# Mutating a minibinder against an Oleiphilus oxidase-like protein

A leucine on one of the target's helices stood out at this site, with binder side chains gathered around it from two helices and the neighboring loops. The target was a pyridoxamine 5'-phosphate oxidase N-terminal domain-containing protein from an unclassified Oleiphilus, possibly a single domain of it. All structures and changes in binding described here came from computation, not measurement.

Target sequence: MAKNPEISTEQIQTEIAELNEQIQTLQLATLGKDKEPCISYTPFLKTGSAYYIFISQLATHTHNLLAHPSLSILIIEDEDKSKNVFARKRLNLKCKAEELKQEDPEWNNILDGFEKRHGNTVKLLRSLPDFHLFRLTAVSGTYVKGFGQAFELTGDDIKHIKA

Starting binder, 87 residues: QNNLPDDEKVEVDDFVAALQVDDPVKNAAKIAEKILHAIKNGFIKDTDKNIERAKEYFVEYYTKVKGLSEKEAEKKFDELLARYKNQ

The two are predicted to dock like this:
Amino acid sequence: MAKNPEISTEQIQTEIAELNEQIQTLQLATLGKDKEPCISYTPFLKTGSAYYIFISQLATHTHNLLAHPSLSILIIEDEDKSKNVFARKRLNLKCKAEELKQEDPEWNNILDGFEKRHGNTVKLLRSLPDFHLFRLTAVSGTYVKGFGQAFELTGDDIKHIKA
Amino acid sequence: QNNLPDDEKVEVDDFVAALQVDDPVKNAAKIAEKILHAIKNGFIKDTDKNIERAKEYFVEYYTKVKGLSEKEAEKKFDELLARYKNQ
């Protein structure tokens, strides 16, 4: 059997990294009051092994994550880039959220990256006391790049999903 | 507290959009206070237009949520603005 999983895994990791760079916002599903589903979106930063979001105390998704730190995120190619509406390139991740505080040693480095990516609005937001920085760590997920090309993600493991 | 150069200052509507406020009418007074704070700290230009934008949010809250007349809400805003100018 001529198997080369290291090259295939590296290609998928590269494609995921490119998607994370091309797409500026993620969509997130959080648990609202009475366990009702809540969907929203926000700008994000992918750095190291984690995704980061920086969201206001005035926003519903912030209250939801503070109360229940499990969520799913979707990073999906724009509709006008897709040749098949049923097979848009996308990353769907089940995540756990951890709030970082201003005292954490990586706070400034992460927000410097956020500011570089999203501009001077972030400089204003980080000056406010009621914005919350969450580290989102993927537990599992799925990467889809076309019809019949879906990959299960578990930690660092990548497996092609058969129909 | 950083005072941005004028060509790097944040637009009021971009700032408000970034808050992604749940129920913007119910929170409009908090939005107004954040705009004034951002102006005072040099992130948003100190212009009559931007102060009027903060006033619009403030008046919306006090008329729609607290039931004041527009003139009463405007007087309350003038008191808030005076406190920001005098600190």

That leucine, L124, belonged to a helical patch with N120, T121, K123, L125 and S127, adjoined by loop residues L128 and D130. Another part of the site included Y41 on a strand, L58 in a loop and T60 in a helix. Each trial made one mutation in the working design, the best binder up to that point, and was compared with it.

## Trial 1: F43K

Lysine replaced the binder's loop residue F43, whose ring lay against target K123, L124 and S127. The mutant was less likely to bind, by the model. K43 reached only L124, and binder D22 lost its packing against target T60. A flexible, charged chain was probably a poor substitute for a broad, flat ring.

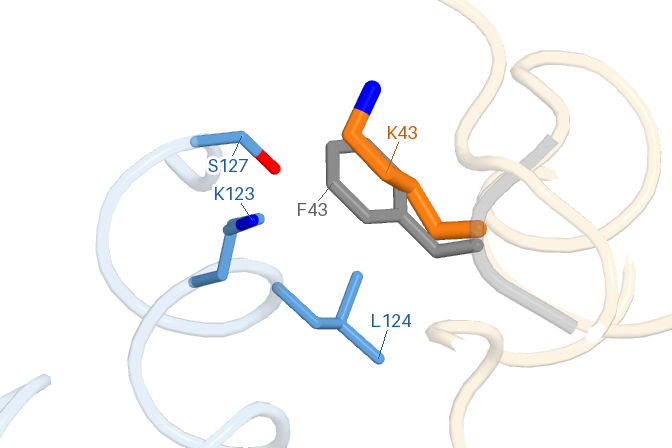
F43K beside target K123, L124 and S127, with the old side chain gray, the new one orange and target residues blue. Dashes in these pictures mark polar contacts in a single prediction; the text follows the consensus of the predictions, so the two can differ.

## Trial 2: F43R

Arginine took the place of the same ring over target K123, L124 and S127. This was predicted to destabilize the complex severely. R43 touched L124 and hydrogen-bonded to S127 but missed K123, while binder E8, D22 and A38 lost contacts with target N120, T60 and L124, respectively. The new bond apparently could not repay the lost packing.

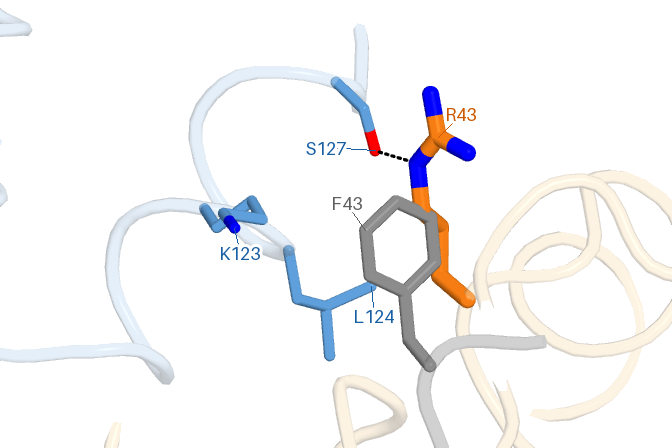
F43R with target K123, L124 and S127.

## Trial 3: E8D

Binder E8, a loop residue with a backbone hydrogen bond to target N120, was shortened to aspartate. Predicted stability was essentially unchanged, and E8 stayed. D8 made the same bond, which plausibly depended little on side-chain length.

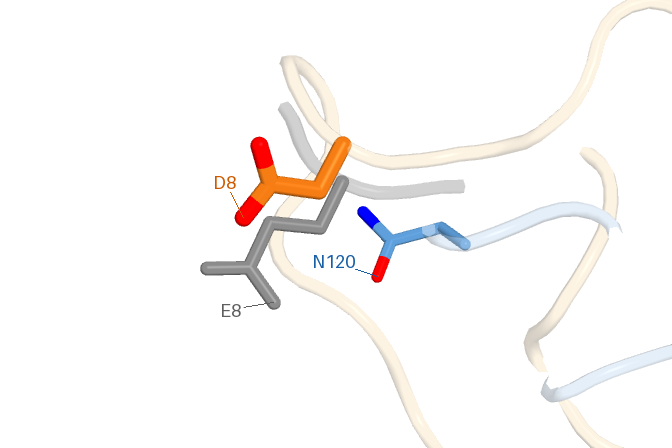
E8D with target N120.

## Trial 4: F15Y

This mutation added a hydroxyl to F15, which rested against target L124, L125 and L128 from the binder's first helix. By the model, binding became less likely. Y15 kept those neighbors, and binder L19 gained a backbone hydrogen bond to target S56. A larger ring with a polar tip may have been hard to accommodate among leucines.

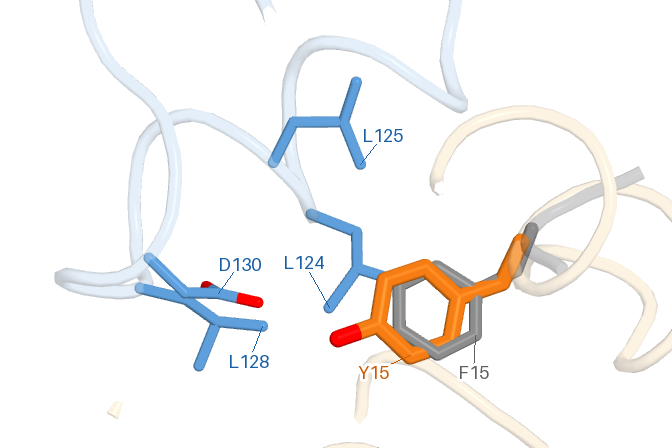
F15Y with target L124, L125, L128 and D130.

## Trial 5: F43I

Isoleucine, nonpolar and branched near the backbone, replaced binder F43 at target K123, L124 and S127. A large destabilization was predicted. I43 contacted L124 and L128 instead. Binder L19 and K34 gained contacts, but L4, E8 and D22 lost theirs with target K123, N120 and T60. Hydrophobicity alone seemed insufficient without the ring's shape.

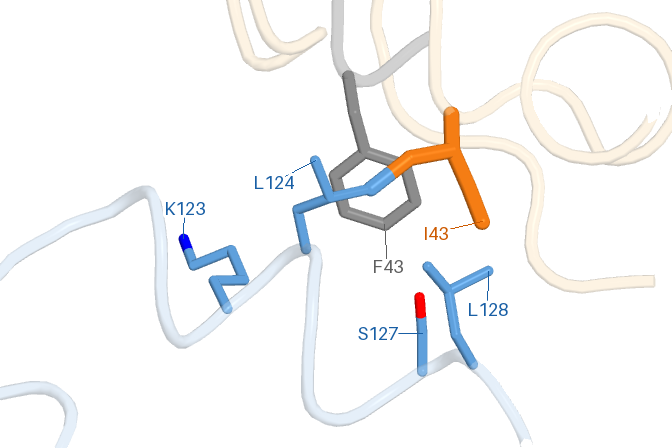
F43I with target K123, L124, S127 and L128.

## Trial 6: N27S

N27, in the binder's second helix, only grazed target L58 and was changed to serine. The model found the mutant about as likely to bind, so N27 remained. S27 was just as peripheral, suggesting that little depended on this small polar exchange.

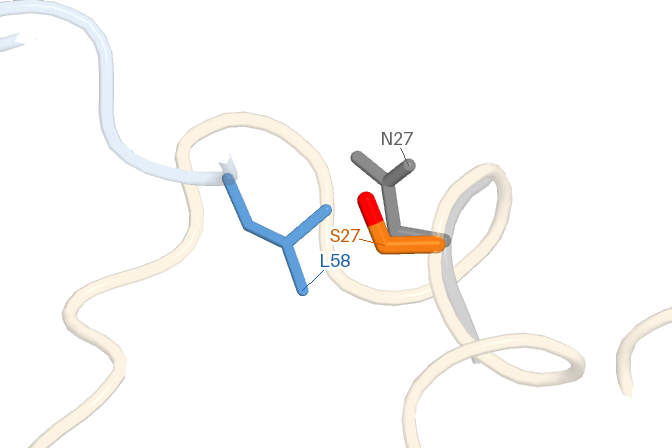
N27S with target L58.

## Trial 7: A18I

The binder's A18 touched target L125 from the first helix. Enlarging it to isoleucine was predicted to destabilize the complex. I18 still met L125, but binder F15 no longer did, and L4 parted from target K123. Binder E8 traded its backbone bond to N120 for another hydrogen bond there, and H37 gained bonds to target S127. The added bulk probably crowded an already close fit.

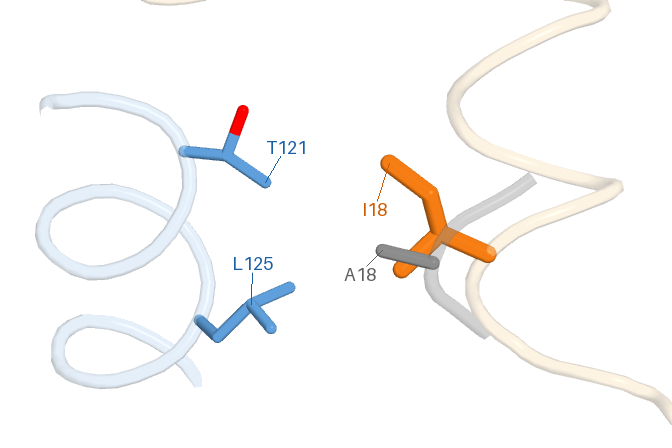
A18I with target T121 and L125.

## Trial 8: V10Y

Tyrosine replaced V10, a binder loop residue nestled against target T121 and L124. The result was far less likely to bind, by the model. Y10 kept both neighbors and hydrogen-bonded to T121 and the backbones of N120 and T121. However, the binder's L4, E8 and F15 lost contacts with target K123, N120 and L125. The large ring likely made room for itself at their expense.

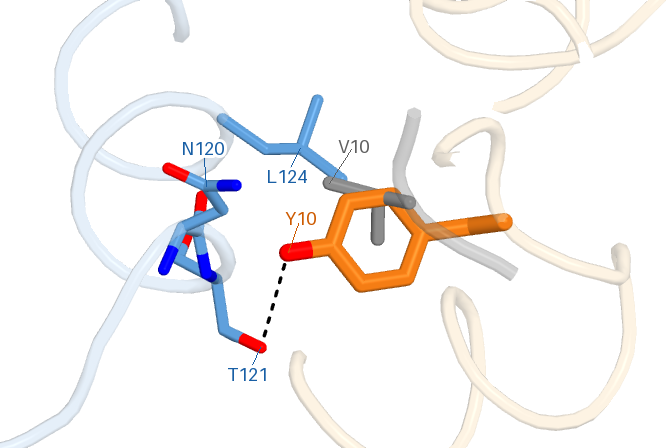
V10Y with target N120, T121 and L124.

## Trial 9: F43L

Leucine was tried in place of the binder's F43 ring, which spanned target K123, L124 and S127. The prediction was a less stable complex. L43 retained only L124, and binder D22 again lost its packing with target T60. Like isoleucine, leucine seemed unable to cover the ring's footprint.

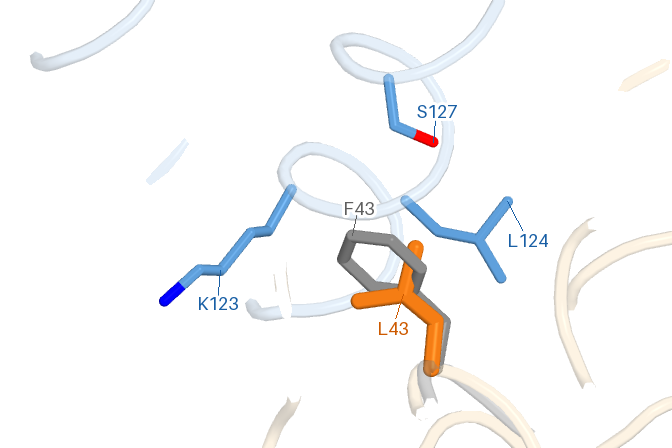
F43L with target K123, L124 and S127.

## Trial 10: I44Y

The next residue in that binder loop, I44, leaned on target L124 and became tyrosine. This lowered the modelled likelihood of binding. Y44 still touched L124 and nothing else shifted, so the contacts did not explain the result.

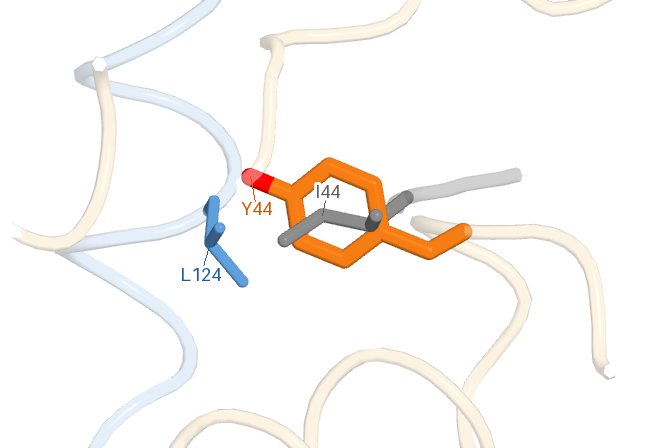
I44Y with target L124.

## Trial 11: F43E

Glutamate put a negative charge where binder F43 met target K123, L124 and S127. It was predicted to destabilize the complex. E43 touched L124 and hydrogen-bonded to S127, but formed no salt bridge with K123. Binder Q20 gained contact with target T42, while E8 lost its backbone bond and D22 its packing with T60. Since both charges had fared poorly, the missing ring was the likelier cause.

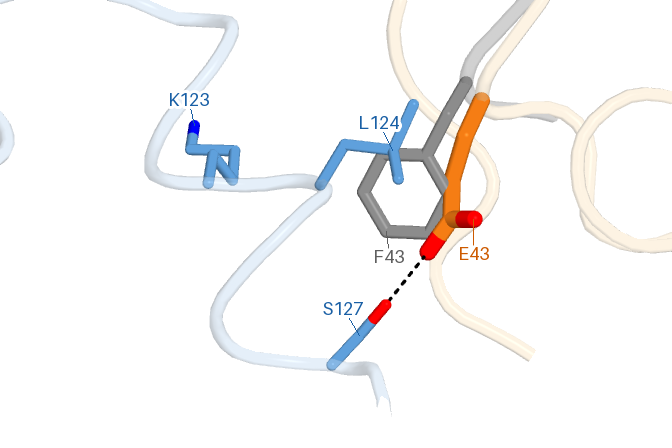
F43E with target K123, L124 and S127.

## Trial 12: A38Y

A38, facing target L124 from the binder's second helix, was enlarged to tyrosine. The model rated this mutant less likely to bind. The binder shifted on the target, and Y38 settled against L128, P129 and D130, hydrogen-bonding to D130. Despite gains at binder L19 and K34, contacts from L4, E8 and F15 to the target helix were lost. There was probably no room for a ring where the methyl had been.

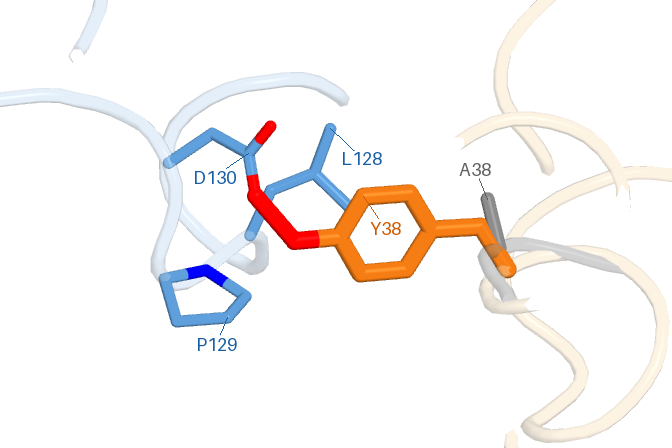
A38Y with target L128, P129 and D130, the old binder laid onto the new pose.

## Trial 13: V21A

The binder's loop residue V21 lay against target L58 and was trimmed to alanine. The mutation was predicted to stabilize the complex, and it entered the working design. A21 still touched L58, so the contacts gave no clear reason. A smaller side chain may have let the loop sit more comfortably where binder D22 bonded to L58, backbone to backbone.

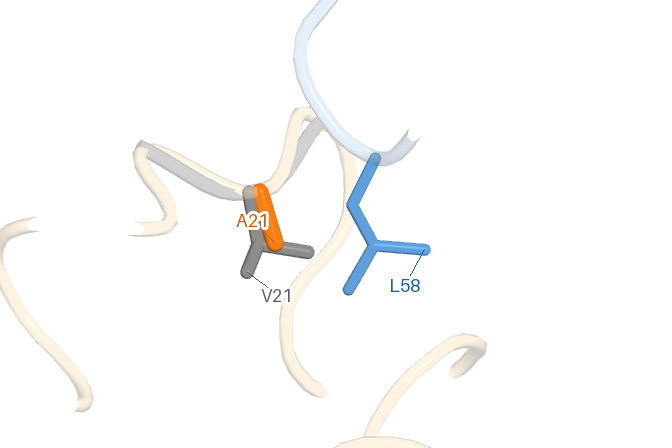
V21A with target L58.

## Trial 14: A21F

Phenylalanine then replaced binder A21 at its contact with target L58. Binding was less likely, by the model, and alanine was retained. F21 hardly reached L58, and binder D22 lost its packing against target T60. Together with the valine result, this suggested a spot suited to a small side chain.

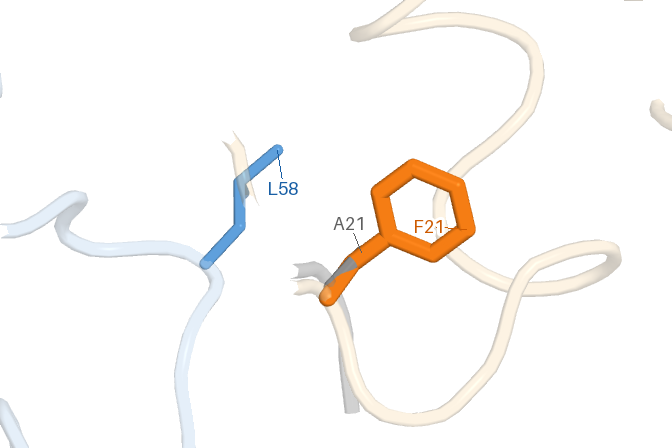
A21F with target L58.

## Trial 15: Q20F

Binder Q20, in the same loop, hydrogen-bonded to the backbone of target Y41. Changing it to phenylalanine sharply reduced the predicted stability of the complex. F20 lay against target Y41 and P43, but the bond was gone. A nonpolar ring probably left that backbone group covered and without a partner.

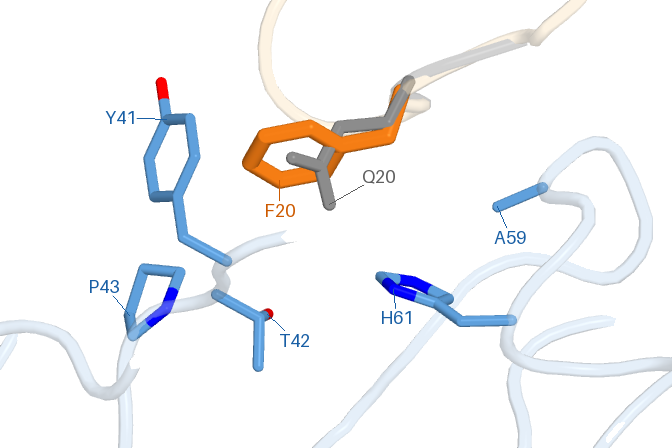
Q20F with target Y41, T42, P43, A59 and H61.

## Trial 16: Q20L

Leucine, closer to glutamine in size, replaced binder Q20 at the target's Y41 backbone. This mutant was much less likely to bind, by the model. L20 contacted Y41 and T42, and binder D22 gained a hydrogen bond to the backbone of target T60. Both substitutions had removed the bond to Y41, pointing to the glutamine amide as the important feature.

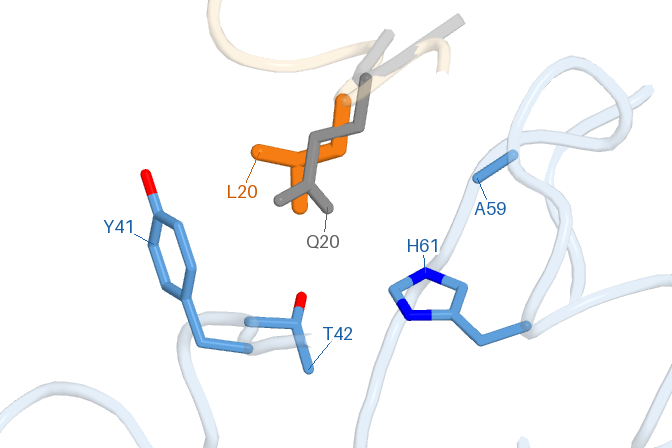
Q20L with target Y41, T42, A59 and H61.

## Trial 17: F15L

Binder F15, set among target L124, L125 and L128, was reduced to leucine. A more stable complex was predicted, and L15 joined A21 in the working design. L15 touched only L124, but binder K34 and H37 now reached target L128, and H37 hydrogen-bonded to S127. Removing the ring may have let the second helix settle closer, consistent with the bulkier tyrosine faring poorly.

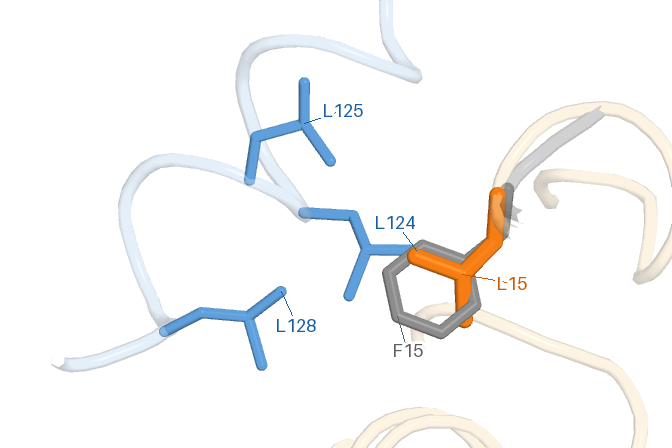
F15L with target L124, L125 and L128.

## Trial 18: F43Y

Tyrosine added a hydroxyl to binder F43, still lying over target K123, L124 and S127. The modelled likelihood of binding hardly moved, and F43 was kept. Y43 preserved the whole footprint, as no nonaromatic replacement had, which supported the idea that the ring mattered.

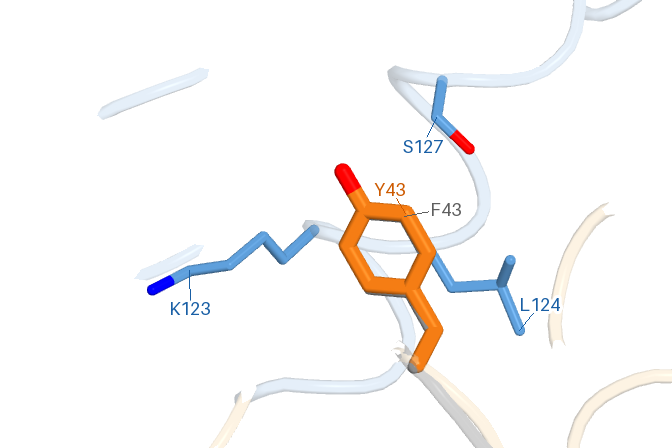
F43Y with target K123, L124 and S127.

## The final design

The best design carried V21A and F15L. By the model, it was far more likely to bind than the starting binder, and its interface was predicted with confidence.

Final binder: QNNLPDDEKVEVDDLVAALQADDPVKNAAKIAEKILHAIKNGFIKDTDKNIERAKEYFVEYYTKVKGLSEKEAEKKFDELLARYKNQ

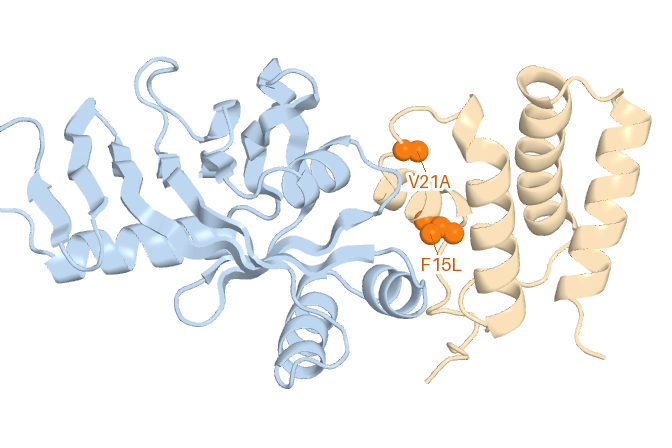
The whole final complex, with the target pale blue, the binder pale orange and the side chains that differ from the start as orange spheres.

## What this target wants from a binder

The predictions favored a close, nonpolar fit around target L124, supplied by binder V10, L15, A38, F43 and I44, with A18 against L125. Binder position 43 needed an aromatic ring, phenylalanine or tyrosine, to span target K123, L124 and S127. Position 15 did best with leucine, while positions 10, 18, 38 and 44 preferred their original aliphatic side chains to the larger ones tried.

Across the site, the predictions favored glutamine at binder position 20, bonded to the target's Y41 backbone, and alanine at 21 beside L58. The binder's D22 backbone bond to L58, K34 salt bridge to D130 and L19 contact with F131 persisted in the final design, though none was tested by mutation. Positions 8 and 27 tolerated conservative changes.

The changes to avoid, by the model, were added bulk at the close contacts, nonaromatic residues at 43 and nonpolar ones at 20. New hydrogen bonds did not make up for disturbed packing along the target helix.